Designing an antibody Fv against a cadmium, zinc and cobalt-transporting ATPase

A loop methionine, next to a phenylalanine, stands out in the largely polar site on this cadmium, zinc and cobalt-transporting ATPase from Bacillota. Nearby strands carry a mixture of acidic, basic and uncharged side chains.

Target sequence: MKKRFILEGIECANCAAKMENAINKLDGVKEATVNFMTQKLVIEGEDEKMPIIVQEAEKIVKDIESHVVMKKA

Starting antibody Fv: VH: EVQLVESGGGLVQPGGSLRLSCAASGFTFSDYLMNWVRQAPGKGLEWVGQIRRETDSYTTHYAESVKGRFTISRDDSKNSLYLQMNSLKTEDTAVYYCARFNQIEESFDYWGQGTTVTVSS VL: DIVMTQTPLSLSVTPGQPASISCKSSQSFVNEYIEGAFNWVLQKPGQSPQRLIYEVSNRSSGVPDRFSGSGSGTDFTLKISRVEAEDVGVYYCMQRLESPTFGQGTKLEIK

In silico complex, binder last:
């Protein structure tokens, strides 16, 4: 399954790359991408793990840039 | 209905300045990334720059050809987008379009009618 | 900058016949999530640009189903199954992987 988010407030392209790399390492994630210029996050992963994946992704985003809001698309 | 109306174009000499405006209506302006795109006479489309929302601290990005000379700003209380153009060159001669960016569809979903800037001696 | 190269730059088509426009990117769209940053724009004579196709293959509202987009990687195609007089104009591809760039445009005319 795929989930899409907007990362409101993301200020730094390097931070976007760090978020993408960390989310790709989460258990059950097939692929995740962050487009810094559009602020779009896409996560594809195992259906049954997706709720935990989203929860962990939101934590990763906050840990890297605490003011960023991960908004459901 | 979504509308974008550009104004402020005109004739200006090289080295001069000009300020363009774009009046937005029919949508929540403050929710959108806004862009300027230009088209030189008989030529294709060229992206000029963008400005993000208040939640992104209104950060701006520019094409290399205009960086340092052009400044994009917005006034969300007036539903307005602006382009301040300084140190104008003849190659800045173009129709300037205001364009709304759809972040999910990653495309410019609405465009204005354009305003013409002519930089000539 | 990512260079978007369109072929042909000009196309003259008999009404009712098909048309095909190619766009090649200097940088690969590596998967379907990044490919969504590819779109087509139409500028009809005397008009401002309008979005035609977004996310490679999705038609904008009001765009007839004779228009179809496809492609992946570096190679993208716009097809018109049966060209009509109202289809005249200049077609641009565009990428949003980074700062946007457009193809040079393909002018479609009726023969």
């Amino acid at each position: 399954m795929k989930k899409r988010f907007i990362l409101e407030g993301i200020e730094c392209a390097n931070c976007a790359a760090k978020m993408e790399n960390a989310i790709n390492k989460l258990d059950g994630v097939k692929e995740a991408t962050v487009n810094f210029m559009t602020q779009k996050l896409v996560i594809e992963g195992e259906d049954e793990k997706m709720p935990i994946i989203v929860q962990e992704a939101e934590k990763i985003v906050k840990d890297i840039e605490s003011h960023v809001v991960m908004k459901k698309a | 209905e979504v509308q974008l109306v550009e104004s402020g174009g005109g004739l200006v000499q090289p080295g001069g300045s000009l300020r363009l405006s774009c009046a937005a209506s029919g949508f929540t302006f403050s929710d959108y990334l806004m862009n300027w795109v230009r088209q030189a006479p008989g030529k294709g489309l060229e992206w000029v720059g963008q400005i993000r929302r208040e939640t992104d601290s209104y950060t701006t990005h520019y094409a290399e050809s205009v960086k340092g000379r052009f400044t994009i700003s917005r006034d969300d209380s007036k539903n307005s987008l602006y382009l301040q153009m300084n140190s104008l060159k003849t190659e800045d001669t173009a129709v300037y379009y205001c364009a709304r960016f759809n972040q999910i569809e990653e495309s410019f979903d609405y465009w204005g009618q354009g305003t013409t800037v002519t930089v000539s001696s | 900058d990512i260079v978007m190269t369109q072929t042909p730059l000009s196309l003259s088509v008999t009404p009712g016949q098909p048309a095909s426009i190619s766009c090649k990117s200097s940088q690969s769209f590596v998967n379907e999530y990044i490919e969504g940053a590819f779109n087509w724009v139409l500028q009809k004579p005397g008009q401002s640009p309008q979005r035609l196709i977004y996310e490679v293959s999705n038609r904008s509202s009001g765009v007839p189903d004779r228009f179809s987009g496809s492609g992946s990687g570096t190679d993208f195609t716009l097809k018109i199954s049966r060209v009509e007089a109202e289809d005249v104009g200049v077609y641009y591809c565009m990428q949003r992987l980074e700062s946007p760039t457009f193809g040079q445009g393909t002018k479609l005319e009726i023969k």

Every structure and effect described here is computed, and none has been confirmed by experiment. Binder residues carry the label VH or VL, and numbering runs sequentially along each chain instead of following an antibody scheme. Each variant is made from, and compared with, the template, meaning the best design so far. The first template is the starting Fv, whose placement on the target is uncertain.

Q: Does VH T55->V, in CDR-H2, make the Fv a weaker binder in the prediction?

A: No, a stronger one, and this variant becomes the template. The Fv now takes up a well-defined position, with the valine resting against target E8. Valine has the branched shape of threonine but carries a methyl in place of the hydroxyl, so it may better suit the nonpolar stem of the glutamate side chain.

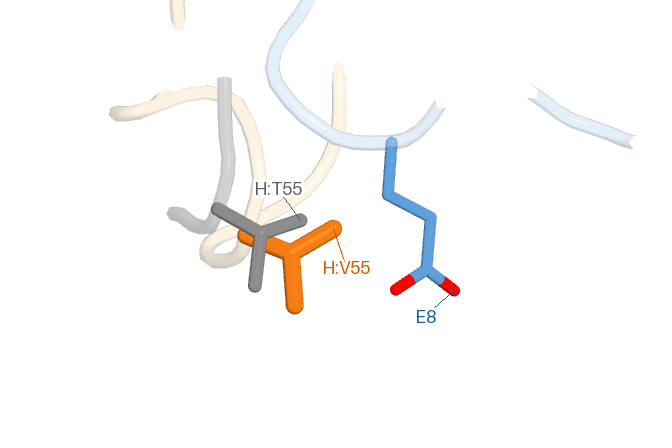
VH T55->V is shown beside target E8, with the old side chain in gray, the new one in orange and the target in blue. In every panel, a dashed line is a polar contact in that particular model; the text follows the consensus of the predictions, so the two can differ.

Q: Going by the prediction, would you keep or drop the VH I104->L variant in CDR-H3?

A: Either way; modelled binding hardly shifts, so the template stays. Isoleucine lies against target I6 and A73, and its backbone hydrogen bonds to target K40. Leucine keeps the backbone bond and the A73 contact but leaves I6, which suggests that the exact fit of this side chain matters little.

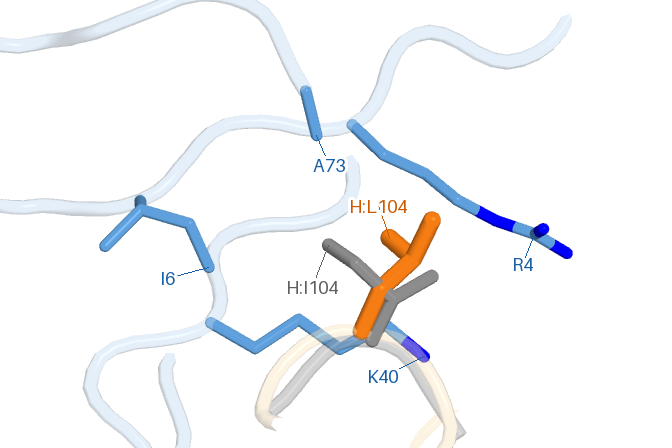
VH I104->L is shown with target R4, I6, K40 and A73.

Q: In the computational model, does VH E106->Q, in CDR-H3, tighten or loosen the complex?

A: It loosens the modelled complex greatly, and the glutamate is retained. In the template it hydrogen bonds to target N35 and T38, presses against T38 and K40, and forms a salt bridge with K40. With glutamine, the Fv can no longer be placed reliably. Since glutamine is almost the same size but neutral, the negative charge facing that lysine is probably what counts.

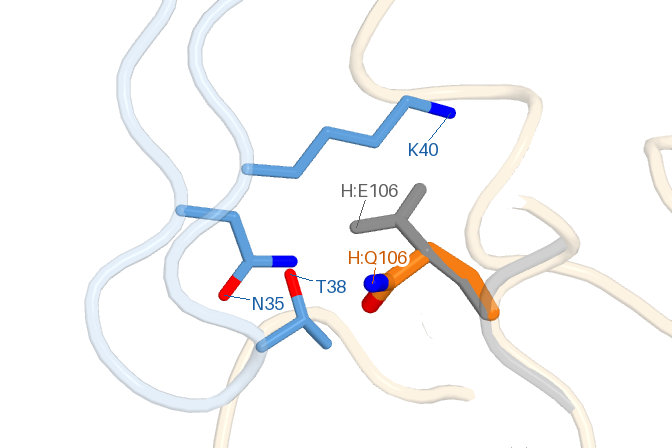
VH E106->Q is laid onto the template's pose, with target N35, T38 and K40.

Q: Does VL N31->T, in CDR-L1, do anything to predicted binding at all?

A: Yes, it weakens predicted binding, and the variant is set aside. Asparagine sits against target E31 and hydrogen bonds to it, whereas the threonine variant gives no trustworthy arrangement to inspect. Threonine is also polar, but its shorter, branched side chain may be unable to reach the same partner.

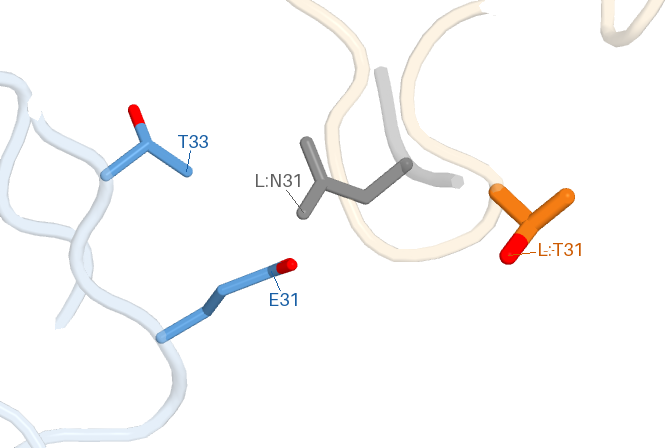
VL N31->T appears with target E31 and T33.

Q: What is the expected affinity change for the VH V55->N variant in CDR-H2?

A: A decrease is expected, so valine stays. Valine leans on target E8, while with asparagine the position of the whole Fv becomes uncertain. An amide could in principle hydrogen bond to glutamate, but this spot appears to prefer a nonpolar surface.

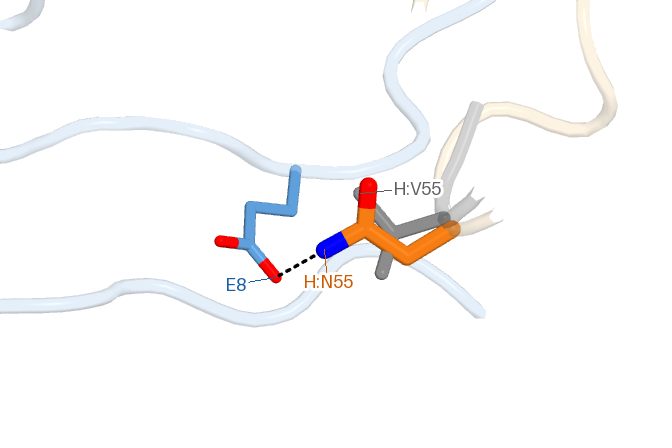
VH V55->N is drawn next to target E8.

Q: Does the VL R96->A variant, in CDR-L3, enhance modelled binding to the target?

A: Yes, it enhances modelled binding, and alanine joins the template. The backbone hydrogen bond to target N35 survives. Arginine's contact with target M37 disappears, but framework residue VH W47 and CDR-H2 residue VH Q50 now close against that methionine. Removing the long, positively charged side chain may let the target loop settle more snugly against VH.

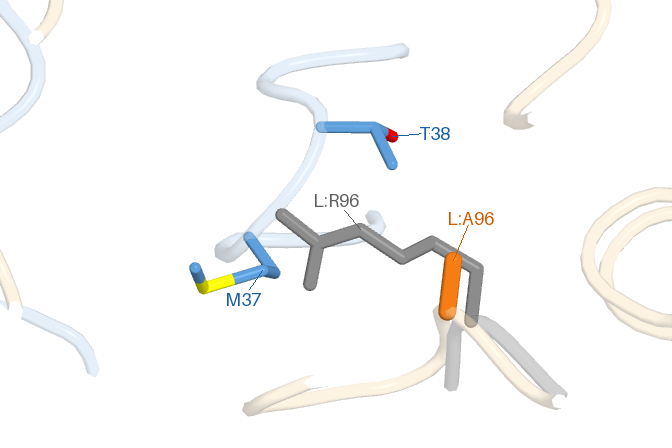
VL R96->A is shown with target M37 and T38.

Q: Is VL E32->R, in CDR-L1, predicted to make the Fv a weaker binder?

A: No, predicted binding is essentially unchanged, and the template keeps glutamate. That glutamate forms a salt bridge with target K2 but also lies near the like charge of target E44. Arginine makes no lasting contact with the target. Giving up an attraction and a repulsion together may roughly cancel out.

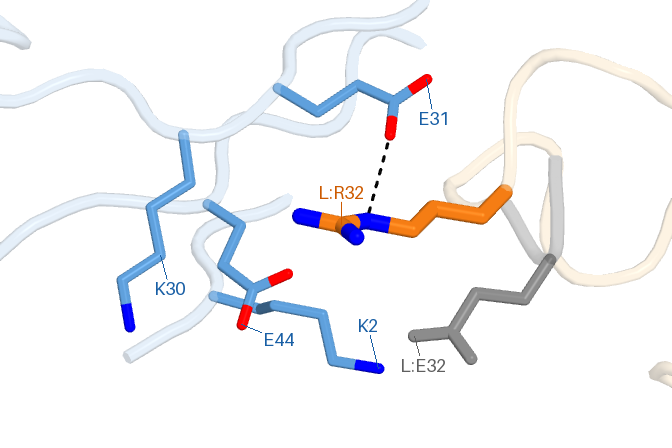
VL E32->R appears with target K2, K30, E31 and E44.

Q: Would you keep or drop the VH V55->T variant, which restores the starting residue in CDR-H2?

A: Drop it; computed binding suffers. Threonine trades valine's packing against target E8 for a hydrogen bond. Nearby, VH R52 gains a hydrogen bond to the backbone of target M37, and VH R53 meets target E8 and bonds to Q39, while VH Q50 loses its packing with target M37. Added hydrogen bonds need not help, perhaps because polar groups must shed water to form them. Valine has now outperformed both threonine and asparagine here.

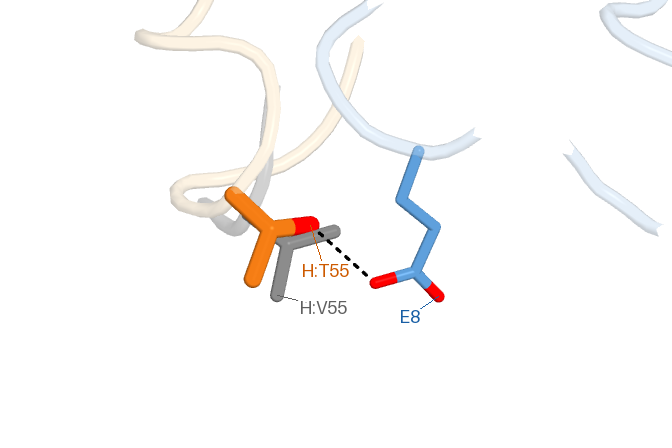
VH V55->T is drawn beside target E8.

Q: Does VH D56->L, in CDR-H2, tighten or loosen the modelled complex?

A: It loosens the modelled complex severely, so aspartate remains. Aspartate hydrogen bonds to the backbone of target G9 and to target Q39, linking separate stretches of the target chain. Leucine's side chain can make neither bond, which plausibly explains why the variant finds no dependable position on the target.

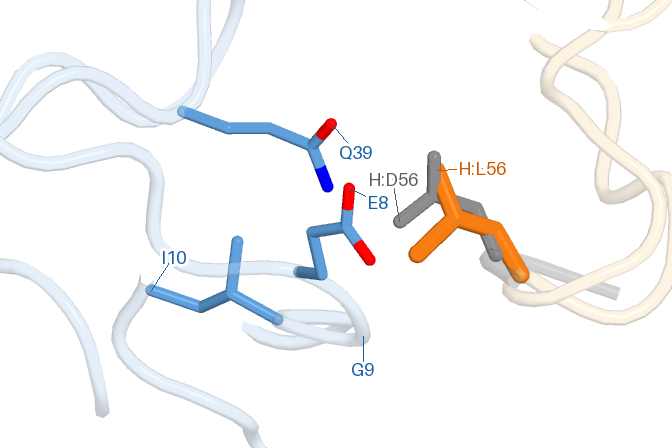
VH D56->L is shown with target E8, G9, I10 and Q39.

Q: Does VL I34->K, in CDR-L1, have any effect on computed binding?

A: Yes, it strengthens computed binding greatly, and this variant is the new template. Isoleucine only rests on target T33. Lysine preserves that contact and adds a salt bridge to E20 on a target helix, along with a hydrogen bond to the backbone of target V34. The close approach of VL E32 to target E44 also disappears. Lysine seems to suit the spot because its carbon chain can still pack while its charged tip reaches polar partners.

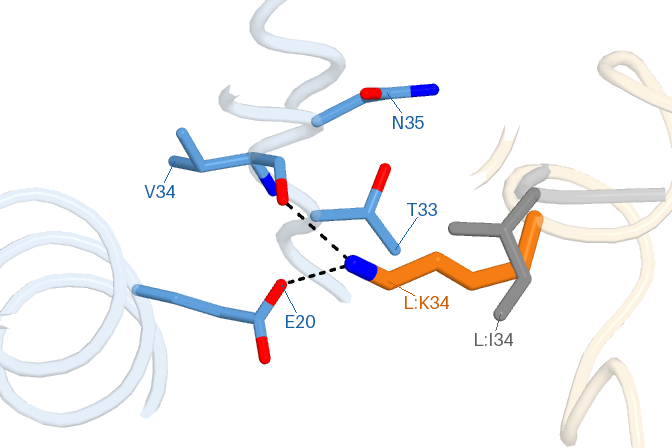
VL I34->K appears with target E20, T33, V34 and N35.

Q: What change in affinity is expected from VH F101->L, in CDR-H3?

A: An increase is expected, and leucine is carried forward. Both side chains lie against target T38, so the differences in contacts arise elsewhere. VH Q50 gains a hydrogen bond to the backbone of target M37 and framework residue VH H61 meets target F36, while VH I104 comes away from target I6 and A73. The smaller leucine may allow the Fv to sit better around the methionine loop.

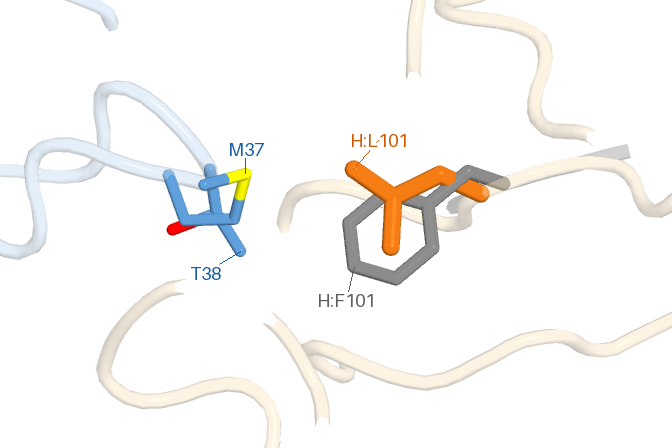
VH F101->L is drawn with target M37 and T38.

Q: Does the VH Q103->L variant, in CDR-H3, enhance predicted binding?

A: No, it reduces predicted binding, and glutamine stays. Glutamine touches target I6 and hydrogen bonds to target Q39 and the backbone of T38. Leucine fits against I6 and T38 but supplies neither bond. VH R53 picks up a hydrogen bond to target Q39, apparently too little to replace what the amide provides.

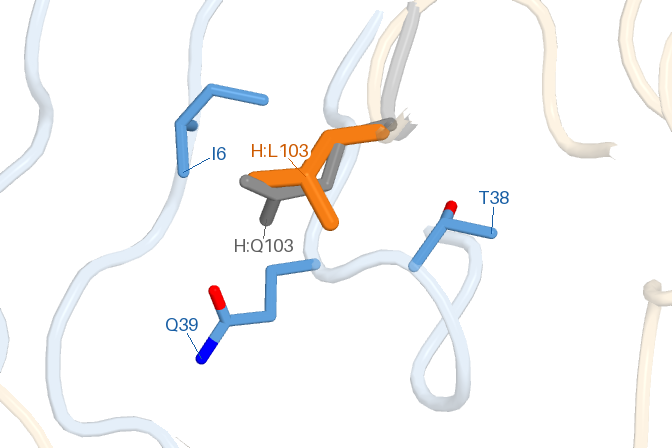
VH Q103->L is shown with target I6, T38 and Q39.

Q: Does VL Y33->N, in CDR-L1, make the Fv a weaker binder in the model?

A: No, modelled binding is about the same, and the template is unchanged. Tyrosine spreads across target K2, E31, T33, V42 and E44 and hydrogen bonds to E44. The smaller asparagine still touches T33 and V42 and forms hydrogen bonds to K2 and E31. These polar contacts may make up for the missing ring.

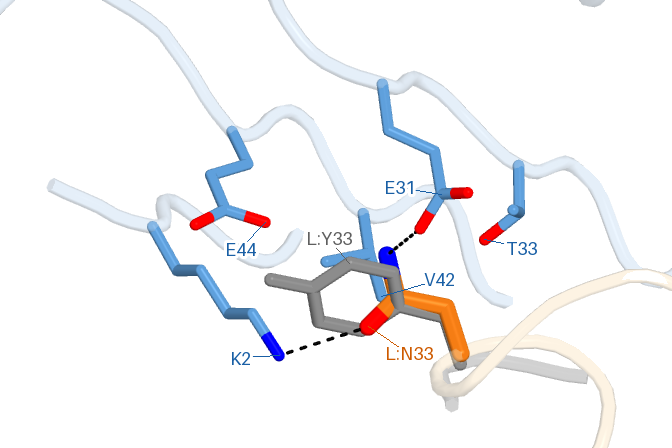
VL Y33->N appears with target K2, E31, T33, V42 and E44.

Q: Would you keep the VH T59->N variant in CDR-H2, or drop it?

A: Either way; predicted binding barely moves, and threonine stays by default. Both residues merely graze target E11. The position seems to lie on the rim of the interface, where exchanging small polar side chains has little to disturb.

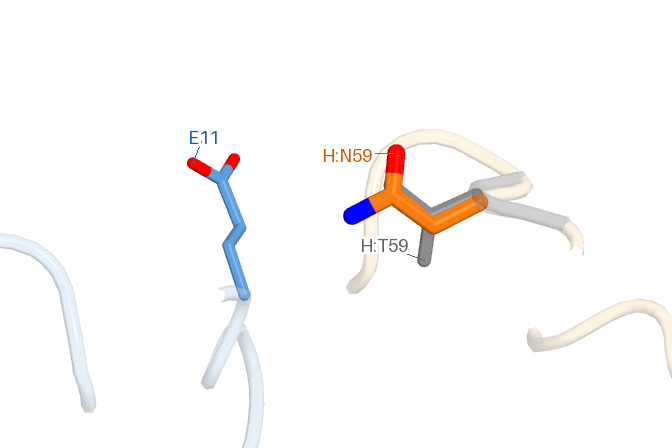
VH T59->N is drawn near target E11.

Q: In the model, does VH D56->Q, in CDR-H2, tighten or loosen the complex?

A: It makes the modelled complex much looser, and the variant is discarded. Glutamine still hydrogen bonds to target Q39, but only touches G9, where aspartate bonds to the backbone. VH V55 also leaves target E8. VH R52 replaces VH Q50 in bonding to the backbone of target M37, and VH T59 engages target E11, without rescuing the variant. Together with the leucine result, this suggests that the position needs aspartate's short reach, its charge, or both.

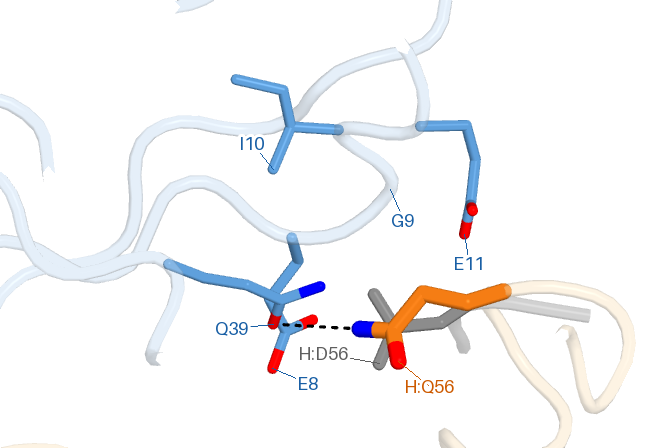
VH D56->Q is shown with target E8, G9, I10, E11 and Q39.

Q: Does VL Y33->Q, in CDR-L1, do anything to predicted binding?

A: Not really; it is neutral in the prediction, so tyrosine remains. Glutamine gives up the tyrosine's contacts with target K2 and E44 but still lies against E31, T33 and V42. It hydrogen bonds to the backbone of E31 and T33 and to the T33 side chain. As with asparagine, this strand surface seems to accept an amide in place of an aromatic ring.

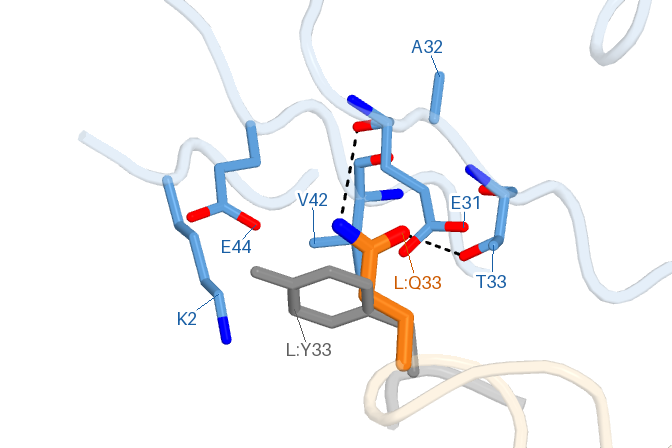
VL Y33->Q appears with target K2, E31, A32, T33, V42 and E44.

Q: What is the expected affinity change for the VH T59->D variant in CDR-H2?

A: None to speak of is expected, and the template stands. Threonine brushes target E11, and aspartate makes similarly faint contact with target I10 and E11. A new negative charge near a glutamate could be repelled, but here the two are presumably too loosely associated for it to matter.

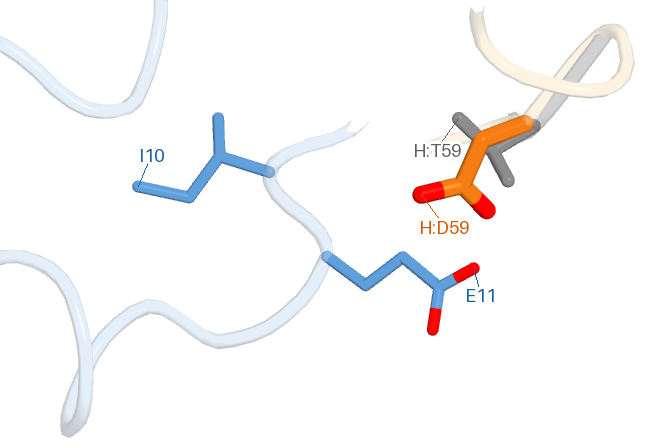
VH T59->D is drawn with target I10 and E11.

Q: Does the VL A96->H variant, in CDR-L3, enhance computed binding?

A: No, computed binding is practically unaltered, and alanine stays. Histidine keeps the backbone bond to target N35 and adds contact with target T38. VH H61 reaches target M37 and VH I104 returns to target I6 and A73, while VL P100 parts from target M37. These changes may balance. Since histidine is tolerated, arginine's disadvantage probably comes from its length or charge more than from any strict need for a tiny residue.

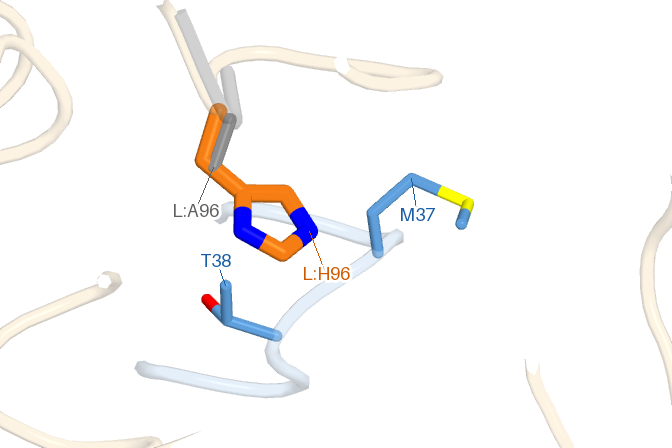
VL A96->H is shown with target M37 and T38.

The best design overall carries the substitutions VH T55->V/F101->L and VL I34->K/R96->A. It is predicted to bind far better than the starting Fv, and its interface is modelled with confidence.

Final sequence: VH: EVQLVESGGGLVQPGGSLRLSCAASGFTFSDYLMNWVRQAPGKGLEWVGQIRREVDSYTTHYAESVKGRFTISRDDSKNSLYLQMNSLKTEDTAVYYCARLNQIEESFDYWGQGTTVTVSS VL: DIVMTQTPLSLSVTPGQPASISCKSSQSFVNEYKEGAFNWVLQKPGQSPQRLIYEVSNRSSGVPDRFSGSGSGTDFTLKISRVEAEDVGVYYCMQALESPTFGQGTKLEIK

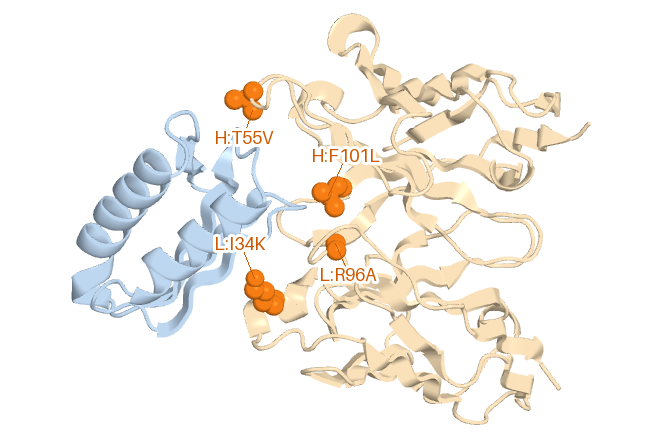
The whole final complex is shown with the target in pale blue, the binder in pale orange and the side chains that differ from the start as orange spheres.

The predictions favor a binder that surrounds the target segment from N35 to K40 with well-matched polar groups. VH E106 supplies a negative charge for target K40, VH D56 a short carboxylate between target G9 and Q39, and VH Q103 an amide for target T38 and Q39. In CDR-L1, they favor lysine at VL 34, reaching target E20, and asparagine at VL 31, facing target E31.

For packing, they favor valine at VH 55 against target E8, leucine over phenylalanine at VH 101 against target T38, and alanine or histidine at VL 96. In the final model, target M37 lies against VH W47 and VL P100, and target F36 against VH H61, although no variant tests those binder positions. VH 59, VH 104, VL 32 and VL 33 tolerate the substitutions tried without a predicted gain.

The changes to avoid, according to the predictions, are neutralizing VH E106, putting a longer or nonpolar residue at VH 56, replacing the amides at VH 103 and VL 31, placing a small polar residue at VH 55, and using arginine at VL 96.